Client: How does a binder cover exposed aromatic rings and a strand's backbone while also accommodating the arginines around them? That is the problem at this site on a PH domain-containing protein from Chitinophaga.

The target, possibly one domain of the protein, is: MRKEKKPHVILKIFNRNGGEGEFTKIITEENQSSYTAQLKGLPEEEKGLIIYKKDENNWFLITKSRVRFASEGIGYELFLEDVDSVGYCRESFEAYSTKFRLSDKNGHDYIVHFDKKDDFITMTQTIYFWNQR

The starting minibinder, of 75 residues, is: GRRASKTIEVEGRRITVRARLPEVRTPLANEAPFAEQLGLLEGLSERGFNVVIFAYFRLYERLLEEEERREAARR

Computed backbone of the complex, before any changes:
Amino acid sequence: MRKEKKPHVILKIFNRNGGEGEFTKIITEENQSSYTAQLKGLPEEEKGLIIYKKDENNWFLITKSRVRFASEGIGYELFLEDVDSVGYCRESFEAYSTKFRLSDKNGHDYIVHFDKKDDFITMTQTIYFWNQR
Amino acid sequence: GRRASKTIEVEGRRITVRARLPEVRTPLANEAPFAEQLGLLEGLSERGFNVVIFAYFRLYERLLEEEERREAARR
Repeated sequence: MRKEKKPHVILKIFNRNGGEGEFTKIITEENQSSYTAQLKGLPEEEKGLIIYKKDENNWFLITKSRVRFASEGIGYELFLEDVDSVGYCRESFEAYSTKFRLSDKNGHDYIVHFDKKDDFITMTQTIYFWNQR
Repeated sequence: GRRASKTIEVEGRRITVRARLPEVRTPLANEAPFAEQLGLLEGLSERGFNVVIFAYFRLYERLLEEEERREAARR
């Protein structure tokens, strides 16, 4: 059984690794209306914490229990319990791409892009922490 | 300090990963010390590459935590 990280610790790691960027924001009462579609259906006790959103076809939301994201307009949801691994694609550092991979327990891989390099580093380090056993 | 290193064994190779805190801390400046070491990773599988990257970021995180403690002690 996987233990969820506490929301305030996730936010601390996020801020330590650079914090908000051009597309990446901490979700607050003031800005949550920009993310209504991404937050839809979350139970009251599961707040949206951090979101990368370039547009409606390219975004990534972190909560304590799950990630939700869209890549090239296709939407996905992975609960922490179902995530097997996360990791960089080699080309992210060699060819200056911003690809990151999530793999679920069924062997499916999900490729996500975080367009700005600052957003990429901050998001990927936070996702890695979120998934640490 | 502001520097740390750790030697790990990955895919039969001994690799020394080095991290340092930059004077100005931005996400890009935090990445640069790892980017300087990319040549050491030639020949590793993608799994091995990720072992090294995350070892680097754990060292870097340790340096940040130690810096925060030093700053807290100086107040």

Consultant: It meets the site with two helices. Every structure and outcome here is a computed prediction, with no assay behind it. Each trial mutates the best binder so far, the parent.

Client: Trial 1 changes glutamate 31 to methionine and phenylalanine 49 to methionine. The glutamate pairs with target Lys117 and touches Phe93 and Ile121; the ring lies against target Arg90 and Phe93.

Consultant: It scores above the start, and both mutations carry forward. Met31 keeps only target Ile121, while Met49 keeps both neighbors and adds target Tyr88. A flexible chain may fit between the aromatics more easily, though neither mutation can take sole credit.

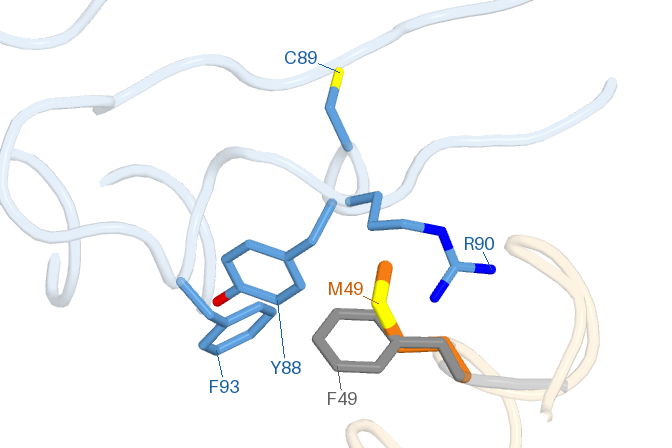
Phenylalanine 49 to methionine, with the old side chain gray, the new one orange, and target Tyr88, Arg90 and Phe93 blue. In every panel, a dashed line is a polar contact in that particular model; some don't hold up in repeat predictions, and the text doesn't count them.

Client: Trial 2 takes glutamate 68 to glutamine. The acid forms salt bridges with target Lys12 and Arg16.

Consultant: That scores below the parent. Only a hydrogen bond to Arg16 remains, suggesting that this basic patch prefers a charged partner.

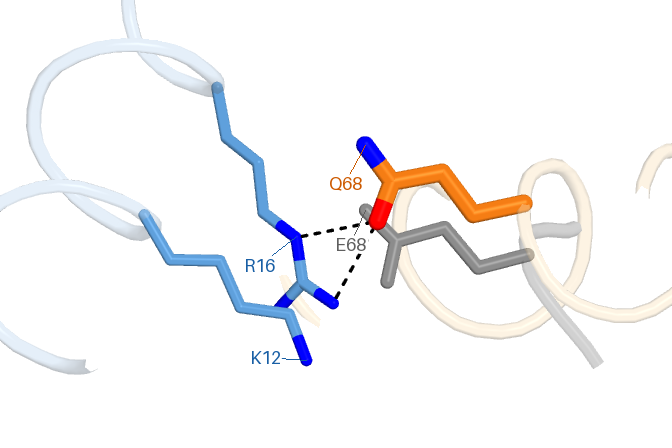
Glutamate 68 to glutamine, beside target Lys12 and Arg16.

Client: Trial 3 combines phenylalanine 34 to tyrosine with phenylalanine 57 to aspartate. The first ring grazes target Phe93; the second rests on Tyr88 and Gln125.

Consultant: The pair scores far below the parent and cannot be placed reliably. Putting a short acid where a ring packed is plausibly costly, but the added hydroxyl could contribute.

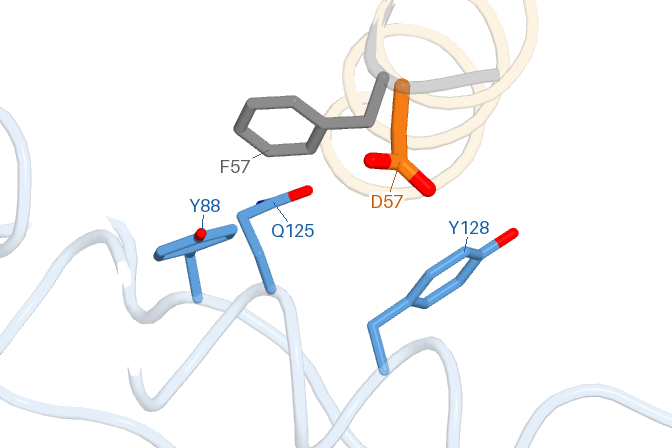
Phenylalanine 57 to aspartate, overlaid on the parent's pose near target Tyr88, Gln125 and Tyr128.

Client: What about trial 4, phenylalanine 54 to lysine and glutamate 68 to aspartate? The ring covers target Gly87, Tyr88, Phe100 and Tyr128; the acid pairs with Lys12 and Arg16.

Consultant: It scores below the parent. Asp68 retains both salt bridges, whereas Lys54 only brushes target Tyr128. Lost aromatic packing seems the likelier cause, although it is not isolated.

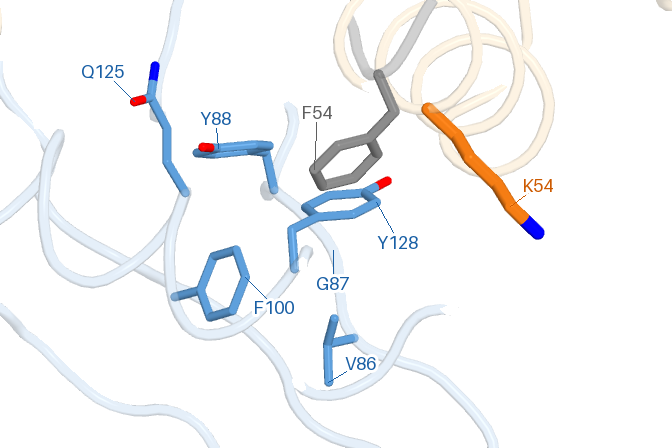
Phenylalanine 54 to lysine, among target Gly87, Tyr88, Phe100 and Tyr128.

Client: Trial 5 makes asparagine 30 to glutamine and glutamate 61 to aspartate. The amide skims target Arg16, Asn17 and Gly18, and the acid skims Ile13 and Asn17.

Consultant: This scores above the parent and replaces it. Gln30 hydrogen-bonds to target Asn17, and Asp61 forms a salt bridge with target Arg16. Adjusting length may align these polar groups better, with either or both responsible.

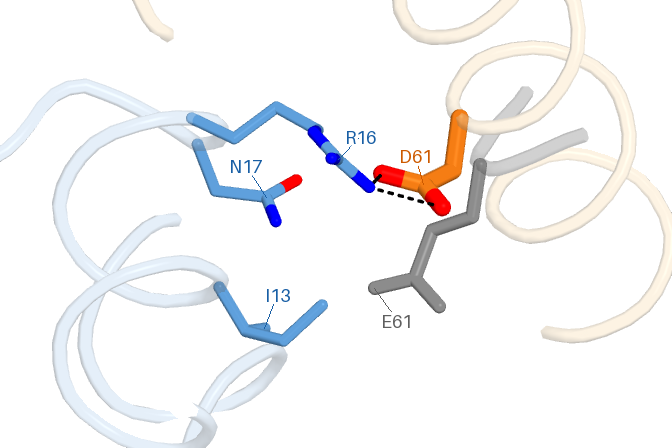
Glutamate 61 to aspartate, near target Ile13, Arg16 and Asn17.

Client: Trial 6 pairs leucine 28 to isoleucine with phenylalanine 57 to aspartate. The leucine touches target Lys117 and bonds through its backbone to Asp118; the ring still meets Tyr88 and Gln125.

Consultant: It scores far below the parent, with no dependable placement. Both variants carrying binder Asp57 behave this way, which casts suspicion on the acid without clearing the isoleucine.

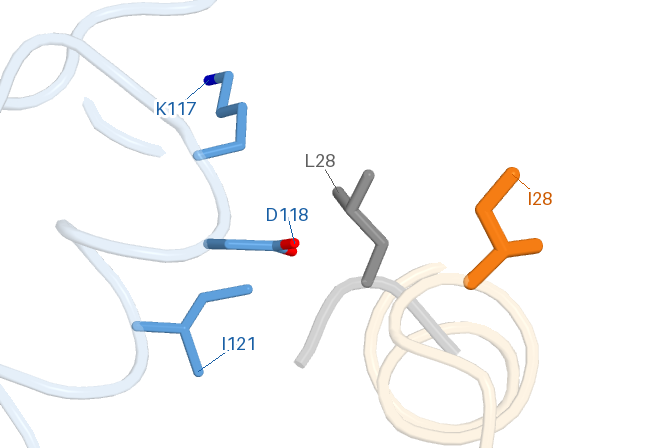
Leucine 28 to isoleucine, overlaid on the parent's pose by target Lys117, Asp118 and Ile121.

Client: Trial 7 is leucine 41 to arginine, where the leucine just reaches target Arg90.

Consultant: The variant scores below the parent. Arg41 finds no lasting partner, binder Ser45 loses its backbone bond to target Arg90, and binder Met49 leaves target Tyr88. Repulsion between the arginines may unsettle this region.

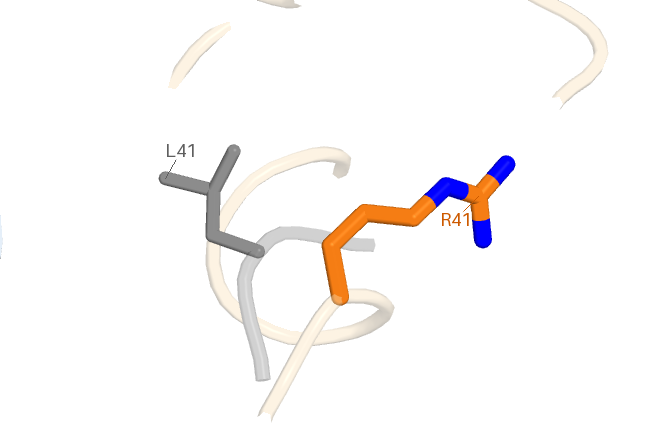
Leucine 41 to arginine, with no target residue near enough to draw.

Client: Trial 8 brings glutamate 46 to glutamine and phenylalanine 57 to leucine. On the target, the acid pairs with Arg101, bonds to the Arg90 backbone, touches Cys89 and sits near Glu91. The ring contacts Tyr88 and Gln125.

Consultant: Together they score far below the parent, and the arrangement is uncertain. Glutamine cannot form the salt bridge and leucine offers less surface, so either loss could matter.

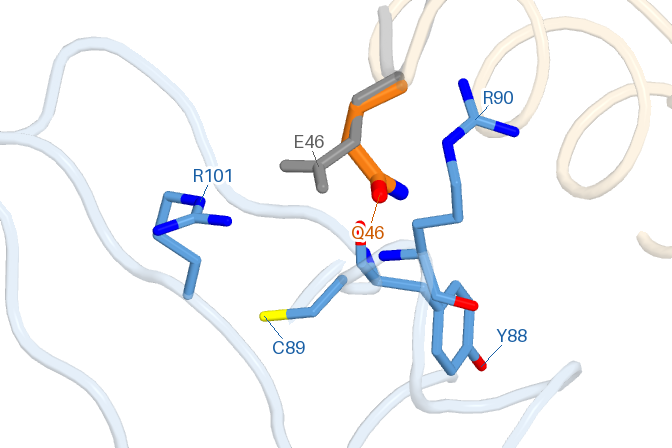
Glutamate 46 to glutamine, overlaid on the parent's pose beside target Cys89, Arg90 and Arg101.

Client: Trial 9 changes that same glutamate 46 to lysine, plus asparagine 50 to phenylalanine. The asparagine lies over target Gly87 and Tyr88, hydrogen-bonding to the latter's backbone.

Consultant: This scores far below the parent and yields no trustworthy complex. Lysine would probably face the like charge of target Arg101, and phenylalanine has no polar group to offer the strand.

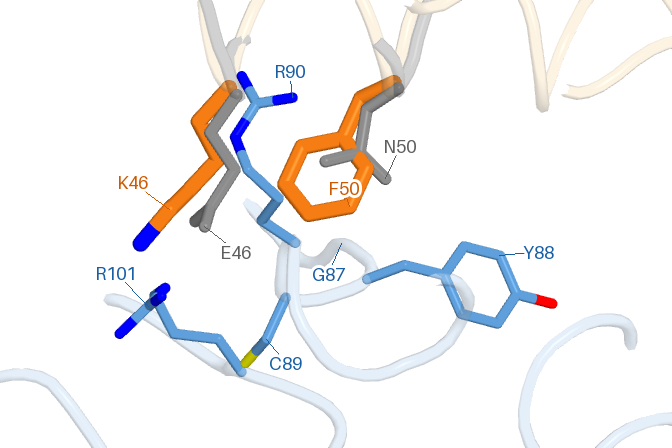
Glutamate 46 to lysine and asparagine 50 to phenylalanine, overlaid on the parent's pose with target Gly87, Tyr88, Arg90 and Arg101.

Client: And trial 10, glutamate 46 to methionine with arginine 58 to isoleucine? The acid partners target Arg101, while the arginine lightly touches Tyr128 and Gln132.

Consultant: It scores far below the parent, its position unresolved. Every replacement of binder Glu46 fares poorly, suggesting that the acid matters, though each comes with a second mutation.

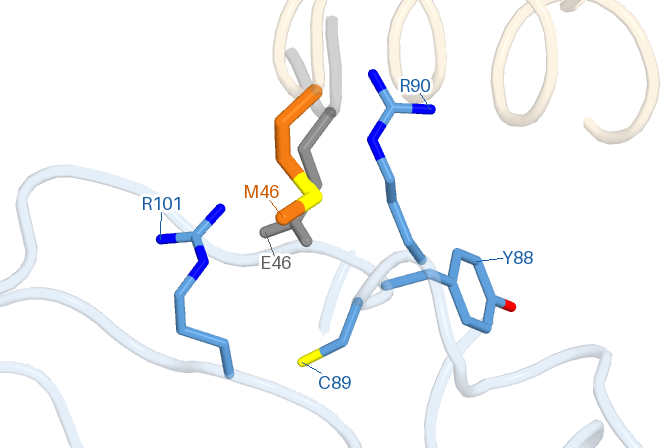
Glutamate 46 to methionine, near target Cys89, Arg90 and Arg101.

Client: Trial 11 has phenylalanine 54 to tyrosine and leucine 64 to valine. The ring sits against target Gly87, Tyr88, Phe100 and Tyr128, the leucine against Arg16.

Consultant: The result scores far below the parent. Tyr54 keeps target Tyr128 and hydrogen-bonds to Gln132 but leaves the other neighbors. Val64 still touches target Arg16, though binder Asp61 loses its salt bridge there. The hydroxyl may draw the ring out of its nonpolar seat; the valine may also cost something.

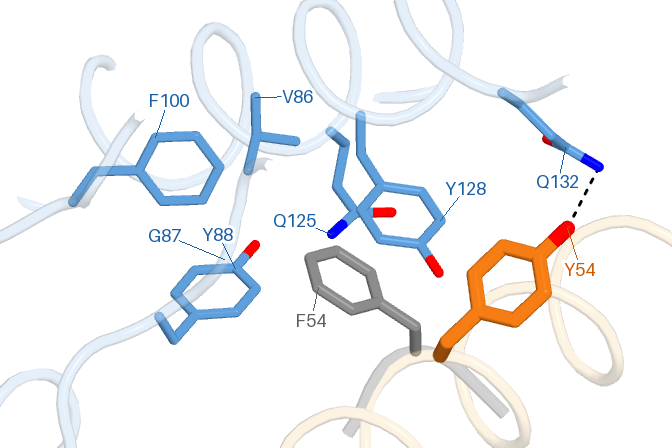
Phenylalanine 54 to tyrosine, among target Tyr88, Phe100, Tyr128 and Gln132.

Client: Trial 12 introduces proline 27 to alanine and isoleucine 53 to proline. The original proline contacts target Gly18, Asp118 and Ile121; the isoleucine contacts Tyr88 and Phe93.

Consultant: It scores far below the parent, without a credible docking. Proline lacks the backbone hydrogen a helix needs and probably distorts the binder's second helix, although the alanine's share is unknown.

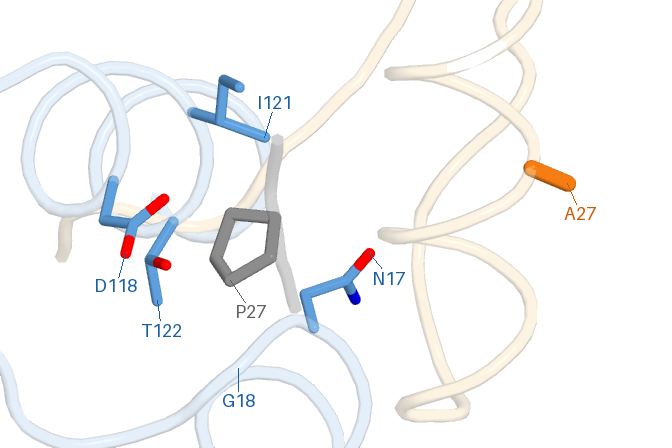
Proline 27 to alanine, overlaid on the parent's pose near target Gly18, Asp118 and Ile121.

Client: Trial 13 is glutamate 68 to leucine. In this parent the acid pairs with target Arg16.

Consultant: Leucine scores below the parent. It hardly reaches Arg16, and binder Glu65 picks up a salt bridge there. As with glutamine, removing the charge appears costly, even with a neighbor stepping in.

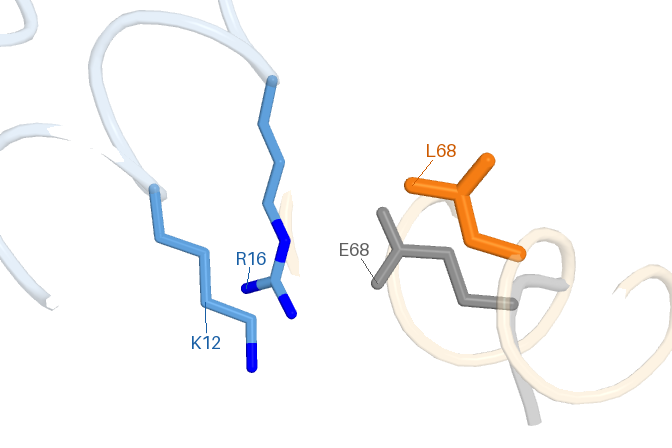
Glutamate 68 to leucine, beside target Lys12 and Arg16.

Client: Trial 14 is isoleucine 53 to leucine, at the contact with target Tyr88 and Phe93.

Consultant: It scores far above the parent and carries forward. Leu53 touches the same rings, while binder Leu41, Met49 and Asn50 gain contact with target Phe93. Binder Met31 leaves that ring, and Gln30 and Ser45 lose hydrogen bonds to the target. Moving the branch away from the backbone suits a helix and may let neighbors close around Phe93.

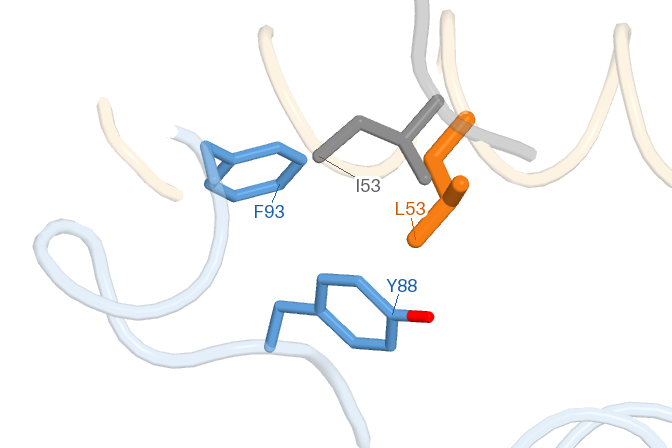
Isoleucine 53 to leucine, against target Tyr88 and Phe93.

Client: Trial 15 takes methionine 49 to phenylalanine and aspartate 61 to glutamate. The methionine touches target Arg90 and Phe93; the aspartate pairs with Arg16 and hydrogen-bonds to Asn17.

Consultant: These score far below the parent. Phe49 keeps both neighbors and Glu61 keeps only the salt bridge, while binder Leu41 and Asn50 leave target Phe93. The rigid ring may crowd them, but this pair alone cannot establish that.

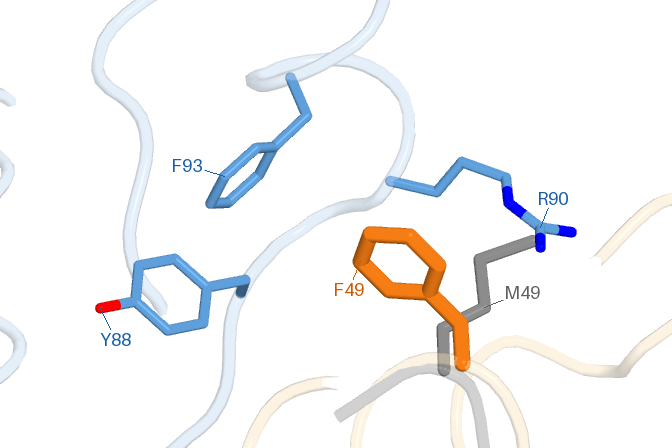
Methionine 49 to phenylalanine, with target Tyr88, Arg90 and Phe93.

Client: Trial 16 joins leucine 28 to arginine with leucine 40 to glutamate. The first touches target Lys117 and makes a backbone bond to Asp118; the second has no consistent target contact.

Consultant: It scores about level with the parent, which stays. Arg28 preserves both interactions and Glu40 remains off the target. A few contacts elsewhere disappear without evident cost.

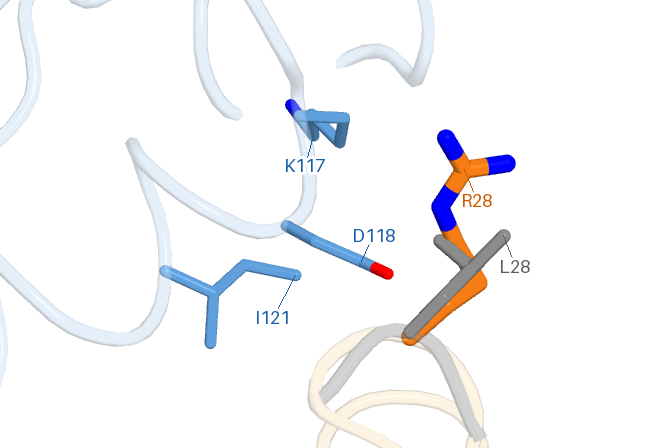
Leucine 28 to arginine, near target Lys117, Asp118 and Ile121.

Client: Trial 17 tries asparagine 50 to glutamate and phenylalanine 57 to leucine. The amide bonds to the target's Tyr88 backbone and contacts Gly87, Tyr88 and Phe93; the ring rests on Gln125.

Consultant: The combination scores far below the parent, with no reliable geometry. Glutamate cannot donate a hydrogen bond and might bury a charge against the strand, but losing the ring could matter too.

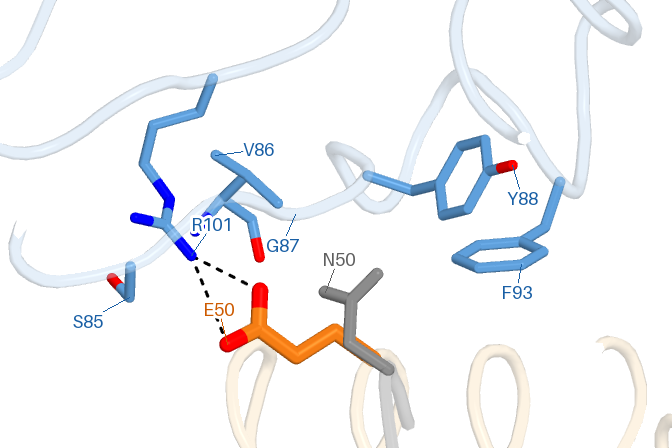
Asparagine 50 to glutamate, by target Gly87, Tyr88 and Phe93.

Client: Trial 18 is leucine 28 to arginine alone, at its contact with target Lys117 and Asp118.

Consultant: It scores far below the parent. Arg28 merely grazes target Asp118 and Ile121, without the backbone bond, and binder Phe34 leaves target Phe93. Binder Glu40 apparently compensates in trial 16, perhaps through charge balance, but the contacts do not show how.

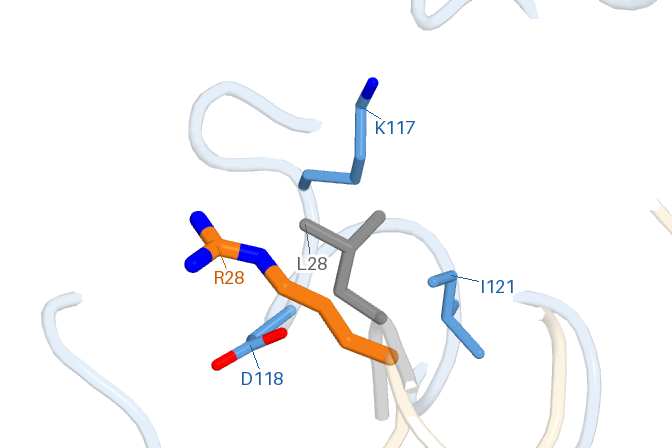
Leucine 28 to arginine, beside target Lys117, Asp118 and Ile121.

Client: Trial 19 is aspartate 61 to glutamate alone. The aspartate engages target Arg16 and Asn17.

Consultant: It scores about even with the parent and is not retained. Glu61 lies against target Arg16 and keeps the salt bridge. Either acid seems adequate, which points to binder Phe49 as the main liability in trial 15.

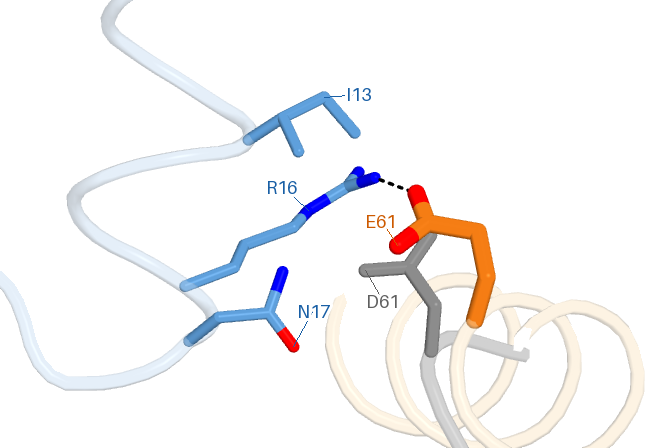
Aspartate 61 to glutamate, near target Ile13, Arg16 and Asn17.

Client: Which design comes out best overall?

Consultant: The one from trial 14, which scores far above the start and has a confidently predicted interface. It carries Gln30, Met31, Met49, Leu53 and Asp61.

Its sequence is: GRRASKTIEVEGRRITVRARLPEVRTPLAQMAPFAEQLGLLEGLSERGMNVVLFAYFRLYDRLLEEEERREAARR

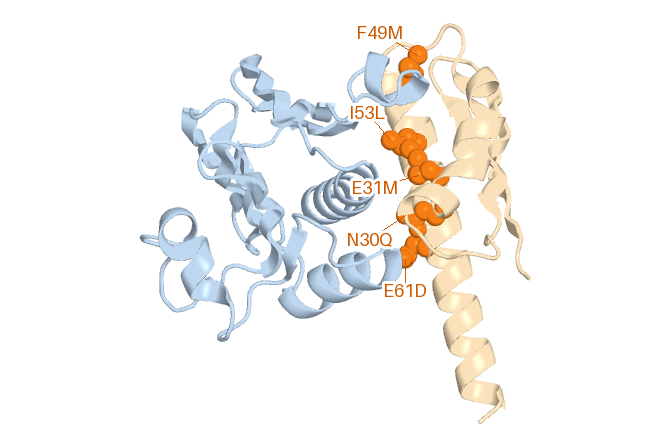
The whole final complex, with the target pale blue, the binder pale orange and side chains that differ from the start as orange spheres.

Client: So what does this target want from a binder?

Consultant: The predictions favor closely fitted nonpolar side chains around target Tyr88 and Phe93. Binder Leu53 has the clearest support, followed by Met49, with Phe34 and Leu41 also meeting Phe93. They also favor keeping binder Phe54 on target Tyr128 and Phe57 on target Gln125, though that evidence comes from paired mutations. On the binder's first helix, Pro27, Leu28 and Met31 cover the target helix around Lys117 and Ile121.

For polar contacts, the models prefer binder Glu46 facing target Arg101 and binder Asn50 bonding to the strand, again judging from pairs. They also place acids at binder positions 61 and 68 beside target Arg16.

They disfavor a neutral residue at binder position 68, arginine at 41 or by itself at 28, and phenylalanine at 49. Polar groups at 54 or 57 and proline within the second helix also look unfavorable. Near the target's aromatic rings, shape deserves as much attention as chemistry, since moving a single methyl group can greatly change predicted binding.